# Substitutions in an antibody Fv against a bacterial GIY-YIG protein

A leucine at the very end of the target chain marks this binding site, where helices and strands present nonpolar side chains among several glutamates. The target is a bacterial GIY-YIG domain-containing protein, and the binder is an antibody Fv.

Target sequence: MFYVYVLRSLKDGRLYKGLTQDVTKRLKQHNQGENRSTKGFVPWELVFTKEFNSRPEARTYEKYLKSGSGREFLKEIL

Starting design: VH: EVQLVQSGAEVKKPGASVKVSCKASGYSFEIHSIHWVRQAPGQGLEWIGGILAYNGRAFYRRKFQGRVTMTADTSTSTVYMELSSLRSEDTAVYYCARARTLPNPLDYWGQGTLVTVSS VL: DVQVTQSPSSLSASVGDRVTITCRSSESKKYSDGSMLLSWYLHKPGKAPQLLIYEASTRASGVPDRFSGSGSGTDFTLTISSLQPEDFATYYCQQSSISNWTFGQGTKVEIK

Folding the sequences together gives this model.
Amino acid sequence: MFYVYVLRSLKDGRLYKGLTQDVTKRLKQHNQGENRSTKGFVPWELVFTKEFNSRPEARTYEKYLKSGSGREFLKEIL
Amino acid sequence: EVQLVQSGAEVKKPGASVKVSCKASGYSFEIHSIHWVRQAPGQGLEWIGGILAYNGRAFYRRKFQGRVTMTADTSTSTVYMELSSLRSEDTAVYYCARARTLPNPLDYWGQGTLVTVSS
Amino acid sequence: DVQVTQSPSSLSASVGDRVTITCRSSESKKYSDGSMLLSWYLHKPGKAPQLLIYEASTRASGVPDRFSGSGSGTDFTLTISSLQPEDFATYYCQQSSISNWTFGQGTKVEIK
């Protein structure tokens, strides 16, 4: 099972979008400062997940969420 | 296997509070939400609110805002719902249910907890 | 508040009949990502509710093929292609978002 997830920074409210098979582990890695792009904005909270049966489908959705249209969708649903 | 096991039936007087527990097992408790849904006698299902177990962030239906508190204990994989200032119309079966992914559906349900509020 | 209204409130049917239940949402449940956050549940007295359909048309694991969902936007349908004795229950549609979840009033299906 593949997950596309969205984190919100509790520091400044920015969003981070990612893809993983293990959301719990990945979220801990972000909050432990193990990711260069997110370590400056810890702590992070999980605000959205969506599951997929395949990595290609998840990757397509992740790309969508990182687009301008995806940002508008997240404003609509979050 | 995914299981949600709720605490037993409660009988309360008007004005009291009730706290119902929901112990989860068989899945990644931290990344899913637990929601509470009730059914009063002769009525349909009514969503009360939900909680994300990871950070304890809760969302309540506006009707219940100010009377309900939801908490999560990740060390025991248990969610609690406390409803205060009970009235006779709060008599219902209260269910906890897991959201499969945010914001999507309630796929596993507890067996229900009857709360009776008698004047 | 998003309102969801089911029709009919109750119905009686025979084993083998095709049964159709409709659900109308006061707002579109089709989101910008193409998802349709509308689900269907079955509820029998004395038992917990059971998920049947999610994303308007996707059957939950273990749900028999006779259950199907369709629709888009504001109008959604649950169909039971050949009613079985165990299908006597009340059915609910439900809309969802992150912080707002609403059930329809329910449709009681009685077996003749």
């Amino acid at each position: 099972m593949f997950y596309v997830y969205v984190l919100r920074s509790l520091k400044d409210g920015r969003l981070y979008k990612g893809l993983t098979q293990d959301v719990t582990k990945r979220l801990k890695q972000h909050n432990q400062g193990e990711n260069r792009s997110t370590k400056g904005f810890v702590p992070w909270e999980l605000v959205f997940t969506k599951e997929f049966n395949s990595r290609p489908e998840a990757r397509t959705y992740e790309k969508y969420l990182k687009s301008g249209s995806g940002r508008e969708f997240l404003k609509e649903i979050l | 296997e995914v299981q949600l096991v709720q605490s037993g039936a409660e009988v309360k007087k008007p004005g009291a509070s009730v706290k119902v527990s929901c112990k989860a097992s068989g899945y990644s408790f931290e990344i899913h939400s637990i929601h509470w849904v009730r059914q009063a006698p002769g009525q349909g299902l009514e969503w009360i609110g939900g909680i994300l177990a990871y950070n304890g962030r809760a969302f309540y239906r506006r009707k219940f805002q100010g009377r309900v508190t939801m908490t999560a204990d990740t060390s025991t994989s248990t969610v609690y719902m406390e409803l205060s200032s009970l009235r006779s119309e709060d008599t219902a079966v209260y269910y906890c249910a897991r959201a499969r992914t945010l914001p999507n559906p309630l796929d596993y349900w507890g067996q229900g907890t009857l709360v009776t509020v008698s004047s | 508040d998003v309102q969801v209204t089911q029709s009919p409130s109750s119905l009686s049917a025979s084993v083998g009949d095709r049964v159709t239940i409709t659900c109308r949402s006061s707002e579109s449940k089709k989101y910008s990502d193409g998802s349709m956050l509308l689900s269907w549940y079955l509820h029998k007295p004395g038992k917990a509710p059971q998920l049947l359909i999610y994303e308007a048309s996707t059957r939950a694991s273990g749900v028999p093929d006779r259950f199907s969902g369709s629709g888009s936007g504001t109008d959604f349908t649950l169909t039971i292609s050949s009613l079985q004795p165990e299908d006597f229950a009340t059915y609910y549609c439900q809309q969802s978002s992150i912080s707002n979840w609403t059930f329809g009033q329910g449709t009681k299906v009685e077996i003749k």

All structures and effects described here come from computation, not experiment. Binder residues are labelled heavy or light and numbered sequentially along each chain. Each variant is built on and compared with the baseline, the best design at that point.

## 1. Heavy Arg100→Met, light Tyr31→Asp

In this model, heavy Arg100→Met with light Tyr31→Asp appears to weaken binding. In the baseline, heavy Arg100 in CDR-H3 forms a salt bridge with target Glu51, and light Tyr31 in CDR-L1 lies against target Phe73 and Glu76. The variant cannot be placed reliably, but losing a positive charge and adding a negative one plausibly suits neither glutamate.

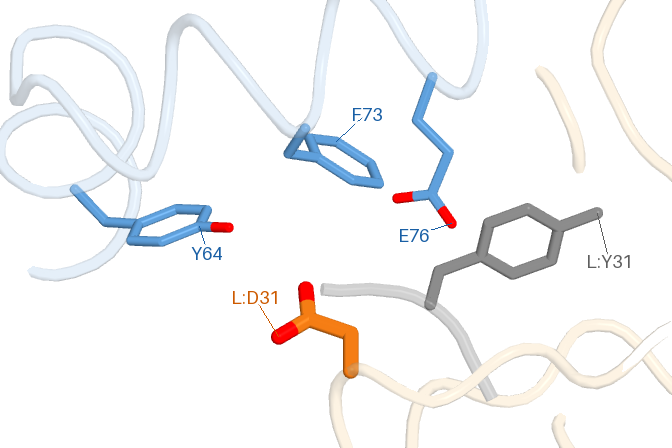
Light Tyr31→Asp laid onto the earlier pose, with the old side chain gray, the new one orange, and target Tyr64, Phe73 and Glu76 blue. In every panel, a dashed line is a polar contact in that particular model; the discussion ignores those that don't recur across predictions.

## 2. Heavy Ile31→Thr, light Tyr31→Phe

With heavy Ile31→Thr and light Tyr31→Phe, the predicted interface is worse than the baseline's. Heavy Ile31 in CDR-H1 rests on target Val23, Thr24 and Leu46, a largely nonpolar patch that threonine may cover less well. The light substitution removes only a hydroxyl. The new pose is uncertain, and either change could be responsible.

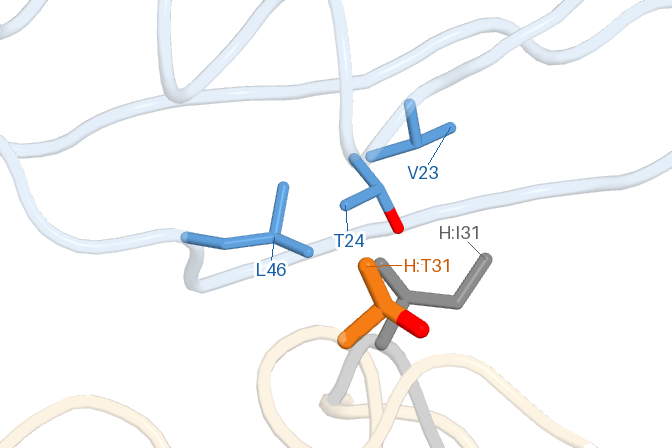
Heavy Ile31→Thr beside target Val23, Thr24 and Leu46.

## 3. Heavy Glu30→Gln, light Tyr31→Arg, Ser35→Glu and Leu37→Tyr

The variant combining heavy Glu30→Gln with light Tyr31→Arg, Ser35→Glu and Leu37→Tyr performs far worse in the model. It gives up the ring against target Phe73, while the other replaced residues only graze target Thr24, Lys50 and Ile77, respectively. Crowding by the new tyrosine is possible, but no dependable pose shows the cause.

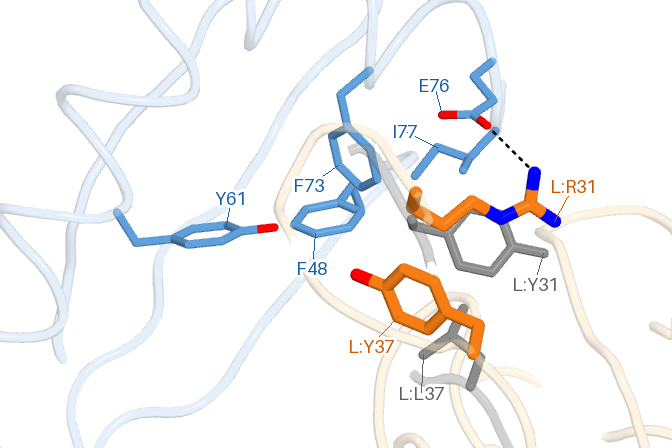
Light Tyr31→Arg and Leu37→Tyr near target Phe48, Phe73, Glu76 and Ile77.

## 4. Heavy Ile31→Thr and Leu102→Ala

With heavy Ile31→Thr and Leu102→Ala, the binder is predicted to underperform the baseline. Heavy Leu102 sits against target Phe48, which alanine may be too short to reach. Both substitutions shrink nonpolar side chains, suggesting lost packing, although the new contacts are unresolved.

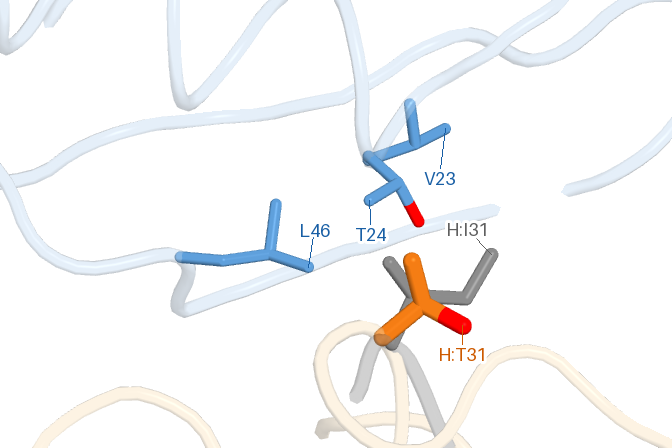
Heavy Ile31→Thr with target Val23, Thr24 and Leu46.

## 5. Heavy Thr101→Tyr and Pro103→Gly, light Ser32→Thr

For heavy Thr101→Tyr and Pro103→Gly with light Ser32→Thr, modelled binding is weaker. In the baseline, heavy Thr101 skims target Thr49, heavy Pro103 meets target Ile77, and light Ser32 hydrogen-bonds to target Tyr64 and Glu76. The variant's placement is unclear, but glycine may loosen CDR-H3 while tyrosine adds bulk beside the target strand.

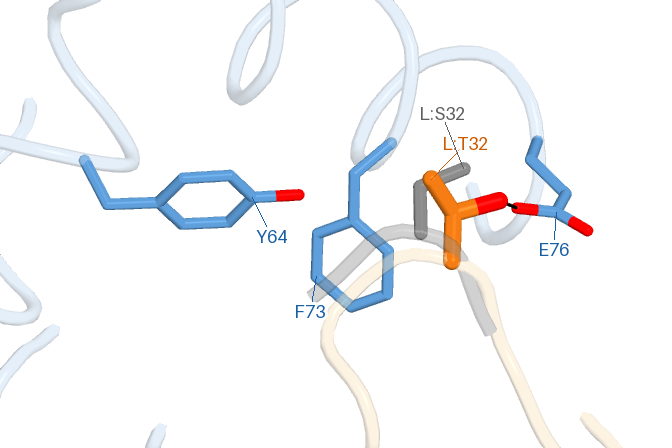
Light Ser32→Thr near target Tyr64, Phe73 and Glu76.

## 6. Heavy Tyr54→Gln and Arg57→Tyr, light Ser32→Ile and Ile98→Leu

In this model, heavy Tyr54→Gln and Arg57→Tyr with light Ser32→Ile and Ile98→Leu leave binding much weaker. In the baseline's CDR-H2, heavy Tyr54 covers target Leu27 and Glu45, and heavy Arg57 forms a salt bridge with that glutamate. Light Ile98 touches target Ile77 and Leu78. No trustworthy pose emerges, though removing the arginine's charge and the serine's hydroxyl probably costs polar contacts in both chains.

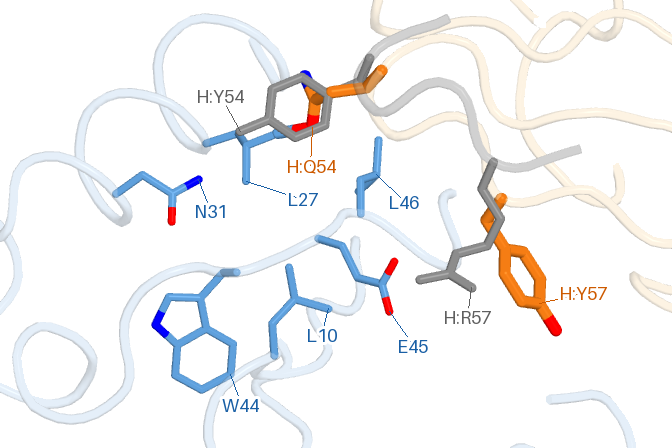
Heavy Tyr54→Gln and Arg57→Tyr near target Leu10, Leu27, Glu45 and Leu46.

## 7. Heavy Arg100→His, light Ser35→Glu

With heavy Arg100→His and light Ser35→Glu, the computed interface is far worse than the baseline's. Histidine is shorter than arginine and mostly neutral, so it is unlikely to keep the salt bridge to target Glu51. The new glutamate replaces a serine near target Lys50 and also occurs in variant 3. With the pose undetermined, either substitution may carry the cost.

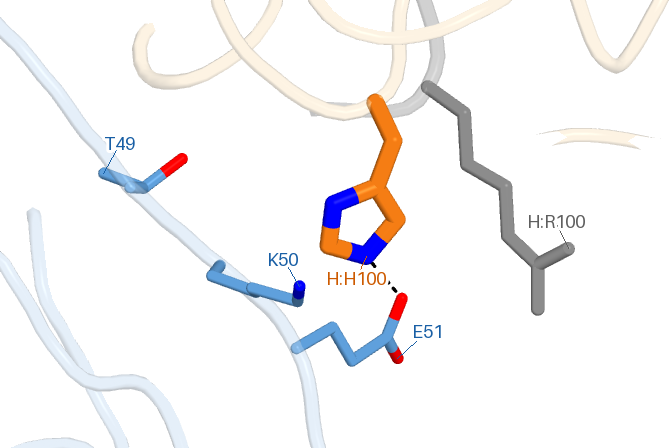
Heavy Arg100→His beside target Thr49, Lys50 and Glu51.

## 8. Heavy Leu52→Gln, light Gly34→Ala, Ser97→Arg and Ile98→Tyr

The variant with heavy Leu52→Gln and light Gly34→Ala, Ser97→Arg and Ile98→Tyr performs better in the model and becomes the baseline.

In CDR-L3, light Tyr98 keeps the isoleucine's contact with target Leu78, reaches target Val47, hydrogen-bonds to target Glu45 and pairs its backbone with that of target Ile77. Tyrosine seems suited to this mixed surface because it offers both a ring and a polar tip. Light Arg97, replacing a serine with no lasting contact, forms a salt bridge with target Glu76, bonds to its backbone and leans on target Ile77.

Heavy Gln52 turns a marginal contact with target Leu46 into a hydrogen bond to its backbone, while light Ala34 has no stable partner. Elsewhere, CDR-H3 packs more extensively along the target strand, and light Asp33 loses its salt bridge to target Lys50. The gain cannot be assigned to one substitution.

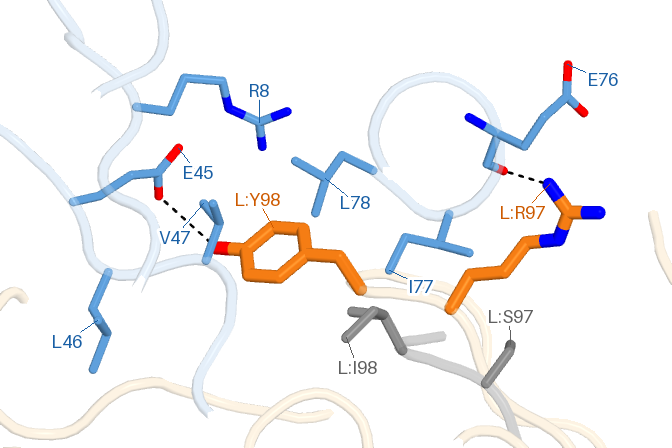
Light Ile98→Tyr and Ser97→Arg among target Glu45, Val47, Glu76, Ile77 and Leu78.

## 9. Heavy Ser28→Gln and Gln52→Val, light Arg97→Lys

With heavy Ser28→Gln and Gln52→Val and light Arg97→Lys, the binder is expected to underperform the baseline. The heavy substitutions lose hydrogen bonds to target Thr24 and the target Leu46 backbone. Light Lys97 still bonds to the backbone of target Glu76 but forms no salt bridge, despite its charge. Together, these polar losses probably explain the decline.

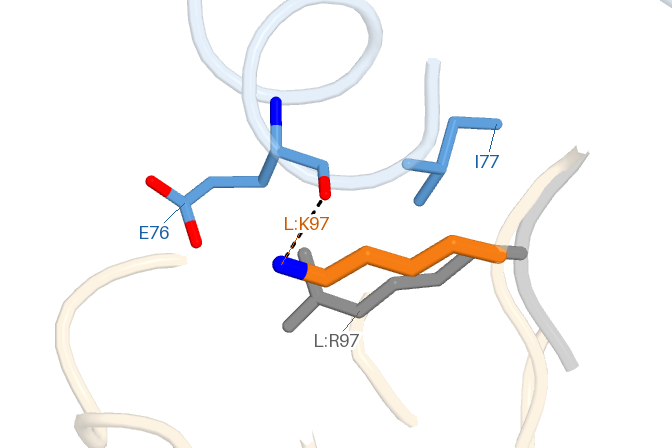
Light Arg97→Lys beside target Glu76 and Ile77.

## 10. Light Tyr31→Trp and Tyr98→His

For light Tyr31→Trp with Tyr98→His, predicted binding is much weaker. Light Trp31 keeps contact with target Glu76 but loses target Phe73. Light His98 touches only target Glu76, giving up target Glu45, Val47, Ile77 and Leu78. Its smaller, more polar ring may be unable to span strand and helix. Some heavy-chain contacts also disappear.

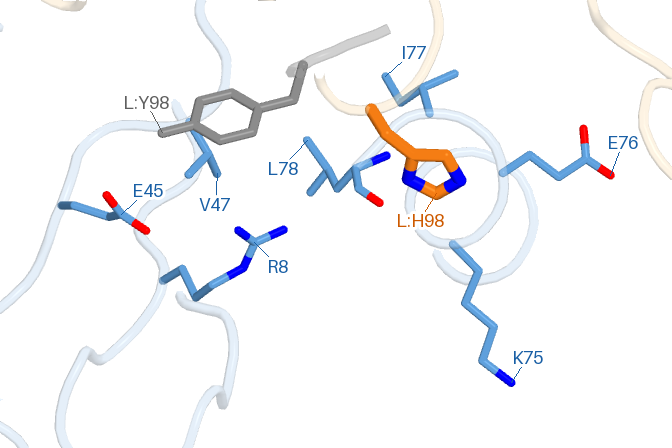
Light Tyr98→His near target Glu45, Val47, Glu76, Ile77 and Leu78.

## 11. Heavy Ile31→Leu and Arg100→Asn, light Ser32→Ile and Tyr98→Phe

In this model, heavy Ile31→Leu and Arg100→Asn with light Ser32→Ile and Tyr98→Phe weaken binding sharply. Asparagine cannot form the salt bridge to target Glu51, phenylalanine lacks the hydroxyl for target Glu45, and leucine presents a different shape to target Val23 and Thr24. Light Ser32 has no persistent contact in this baseline. Without a reliable pose, these explanations rest on chemistry alone.

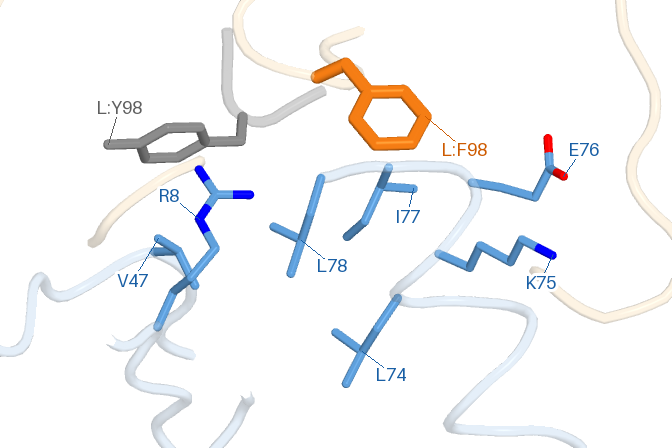
Light Tyr98→Phe laid onto the earlier pose near target Val47, Ile77 and Leu78.

## 12. Heavy Ile31→Thr, Tyr54→Arg, Thr101→Leu and Leu102→Phe

With heavy Ile31→Thr, Tyr54→Arg, Thr101→Leu and Leu102→Phe, the predicted interface is far worse. In the baseline, heavy Leu102 lies along target Leu46, Val47 and Phe48 and pairs its backbone with target Thr49. Heavy Thr101 contacts target Thr49 and Glu51, and heavy Tyr54 bonds to the target Leu46 backbone. Larger CDR-H3 side chains may disrupt this close fit, although the variant's geometry is uncertain and all three heavy loops change.

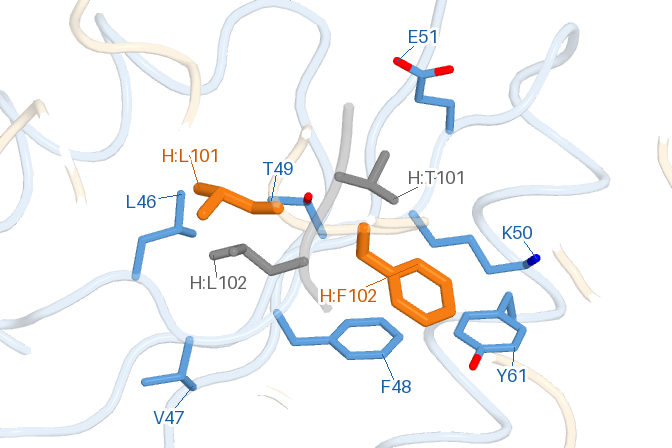
Heavy Leu102→Phe and Thr101→Leu laid onto the earlier pose along target Leu46 through Glu51.

## 13. Light Ser32→Lys and Thr58→Lys

The light Ser32→Lys and Thr58→Lys variant performs better in the model, and both substitutions carry forward. Neither old residue engages the target consistently. Light Lys32 now rests against target Tyr64, whereas light Lys58 in CDR-L2 approaches the like charge of target Lys50, and heavy Ser28 loses its hydrogen bond. These mixed changes do not clearly explain the gain.

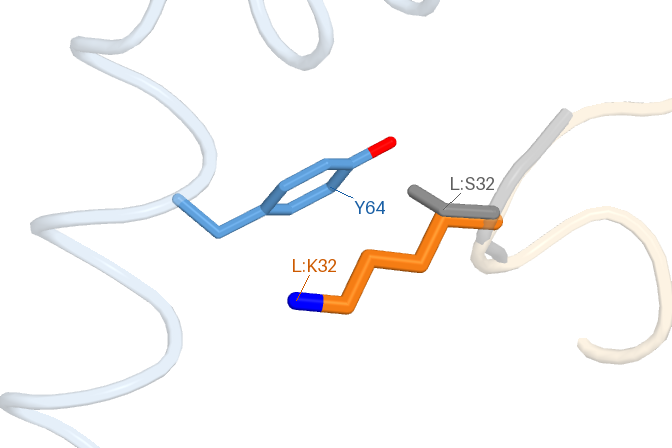
Light Ser32→Lys beside target Tyr64.

## 14. Heavy Asn104→His, light Arg97→Ser and Tyr98→Ile

With heavy Asn104→His and the light reversions Arg97→Ser and Tyr98→Ile, the binder is computed to underperform the baseline. Heavy His104 gains contact with target Thr49 and a hydrogen bond to target Glu51, but heavy Thr101 loses both partners. Light Arg97 by now only touches target Ile77, as serine also does. Light Ile98 retains the tyrosine's packing and backbone pairing but not its hydrogen bond to target Glu45, a plausible part of the loss.

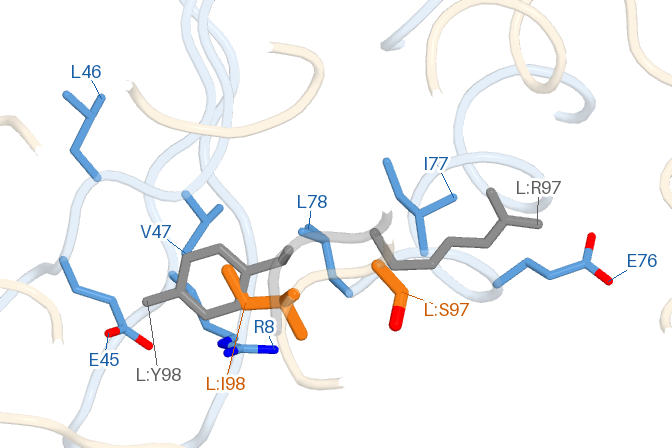
Light Tyr98→Ile and Arg97→Ser near target Glu45, Val47, Ile77 and Leu78.

## 15. Heavy Ser28→Thr and Ala53→Pro, light Tyr31→Ser

For heavy Ser28→Thr and Ala53→Pro with light Tyr31→Ser, modelled binding improves, making this the baseline. Heavy Thr28 sits more fully against target Thr24, while heavy Pro53 makes no regular contact and may stiffen its loop.

Light Ser31 still touches target Phe73 and bonds to target Glu76 through its own backbone. Light Lys30 gains a similar bond, and light Ala34 reaches target Phe73, although light Lys32 leaves target Tyr64. A small, neutral residue may let CDR-L1 settle against the helix, but its effect is not isolated.

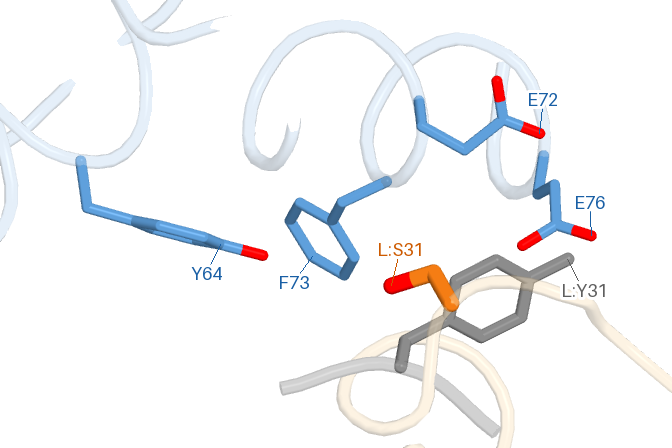
Light Tyr31→Ser near target Tyr64, Glu72, Phe73 and Glu76.

## 16. Light Asp33→Glu and Tyr98→Ser

In this model, light Asp33→Glu with Tyr98→Ser leaves the binder far worse at binding. Light Glu33 keeps the aspartate's contacts with target Tyr64 and Phe73 and adds target Tyr61. Light Ser98 holds target Ile77 and Leu78 but no longer reaches target Glu45 or Val47. Heavy Arg100 also loses its salt bridge. These losses along the strand appear to outweigh the added contacts.

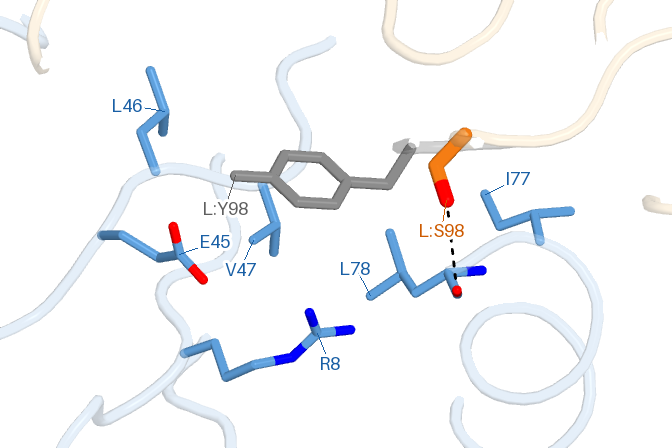
Light Tyr98→Ser near target Glu45, Val47, Ile77 and Leu78.

## Final design

Variant 15 is the best overall and is predicted to bind far better than the start. It carries heavy Ser28→Thr, Leu52→Gln and Ala53→Pro, with light Tyr31→Ser, Ser32→Lys, Gly34→Ala, Thr58→Lys, Ser97→Arg and Ile98→Tyr.

Final sequence: VH: EVQLVQSGAEVKKPGASVKVSCKASGYTFEIHSIHWVRQAPGQGLEWIGGIQPYNGRAFYRRKFQGRVTMTADTSTSTVYMELSSLRSEDTAVYYCARARTLPNPLDYWGQGTLVTVSS VL: DVQVTQSPSSLSASVGDRVTITCRSSESKKSKDASMLLSWYLHKPGKAPQLLIYEASKRASGVPDRFSGSGSGTDFTLTISSLQPEDFATYYCQQSRYSNWTFGQGTKVEIK

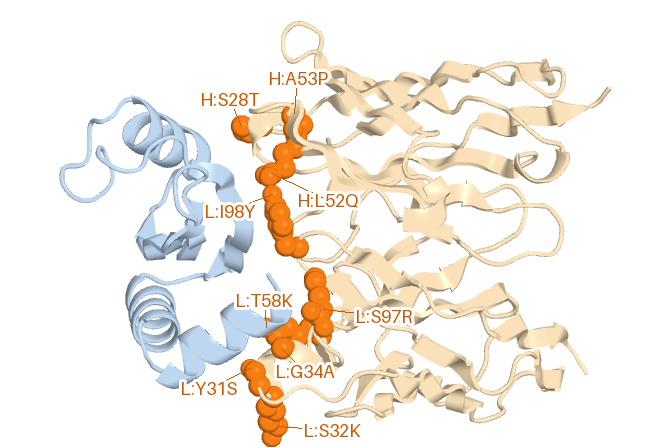
The final complex, with the target pale blue, the binder pale orange and side chains that differ from the start as orange spheres.

## What the target wants from a binder

The predictions favor nonpolar packing along the target strand from Glu45 to Glu51, with a positive charge at each end. In the confidently modelled final complex, heavy Arg57 and Arg100 supply the charges, while heavy Tyr54, Thr101, Leu102 and Pro103 fit between them. Heavy Thr28 and Ile31 place branched side chains against the helix around target Thr24.

At light position 98, the predictions favor tyrosine, which links target Glu45 and Val47 to the terminal Leu78. Light Arg97 and Leu37 cover target Ile77. Around target Phe73 and Glu76, compact light Ser31, Asp33 and Ala34 and hydrogen bonds from the CDR-L1 backbone serve well, with no need for a ring at light position 31.

Because substitutions always come in groups, each preference is an inference. The predictions argue against removing either heavy arginine's charge, shrinking or enlarging heavy Leu102, making heavy Ile31 polar, adding acidic residues at light positions 31 or 35, and replacing light Tyr98 with a side chain that lacks its reach or its hydroxyl.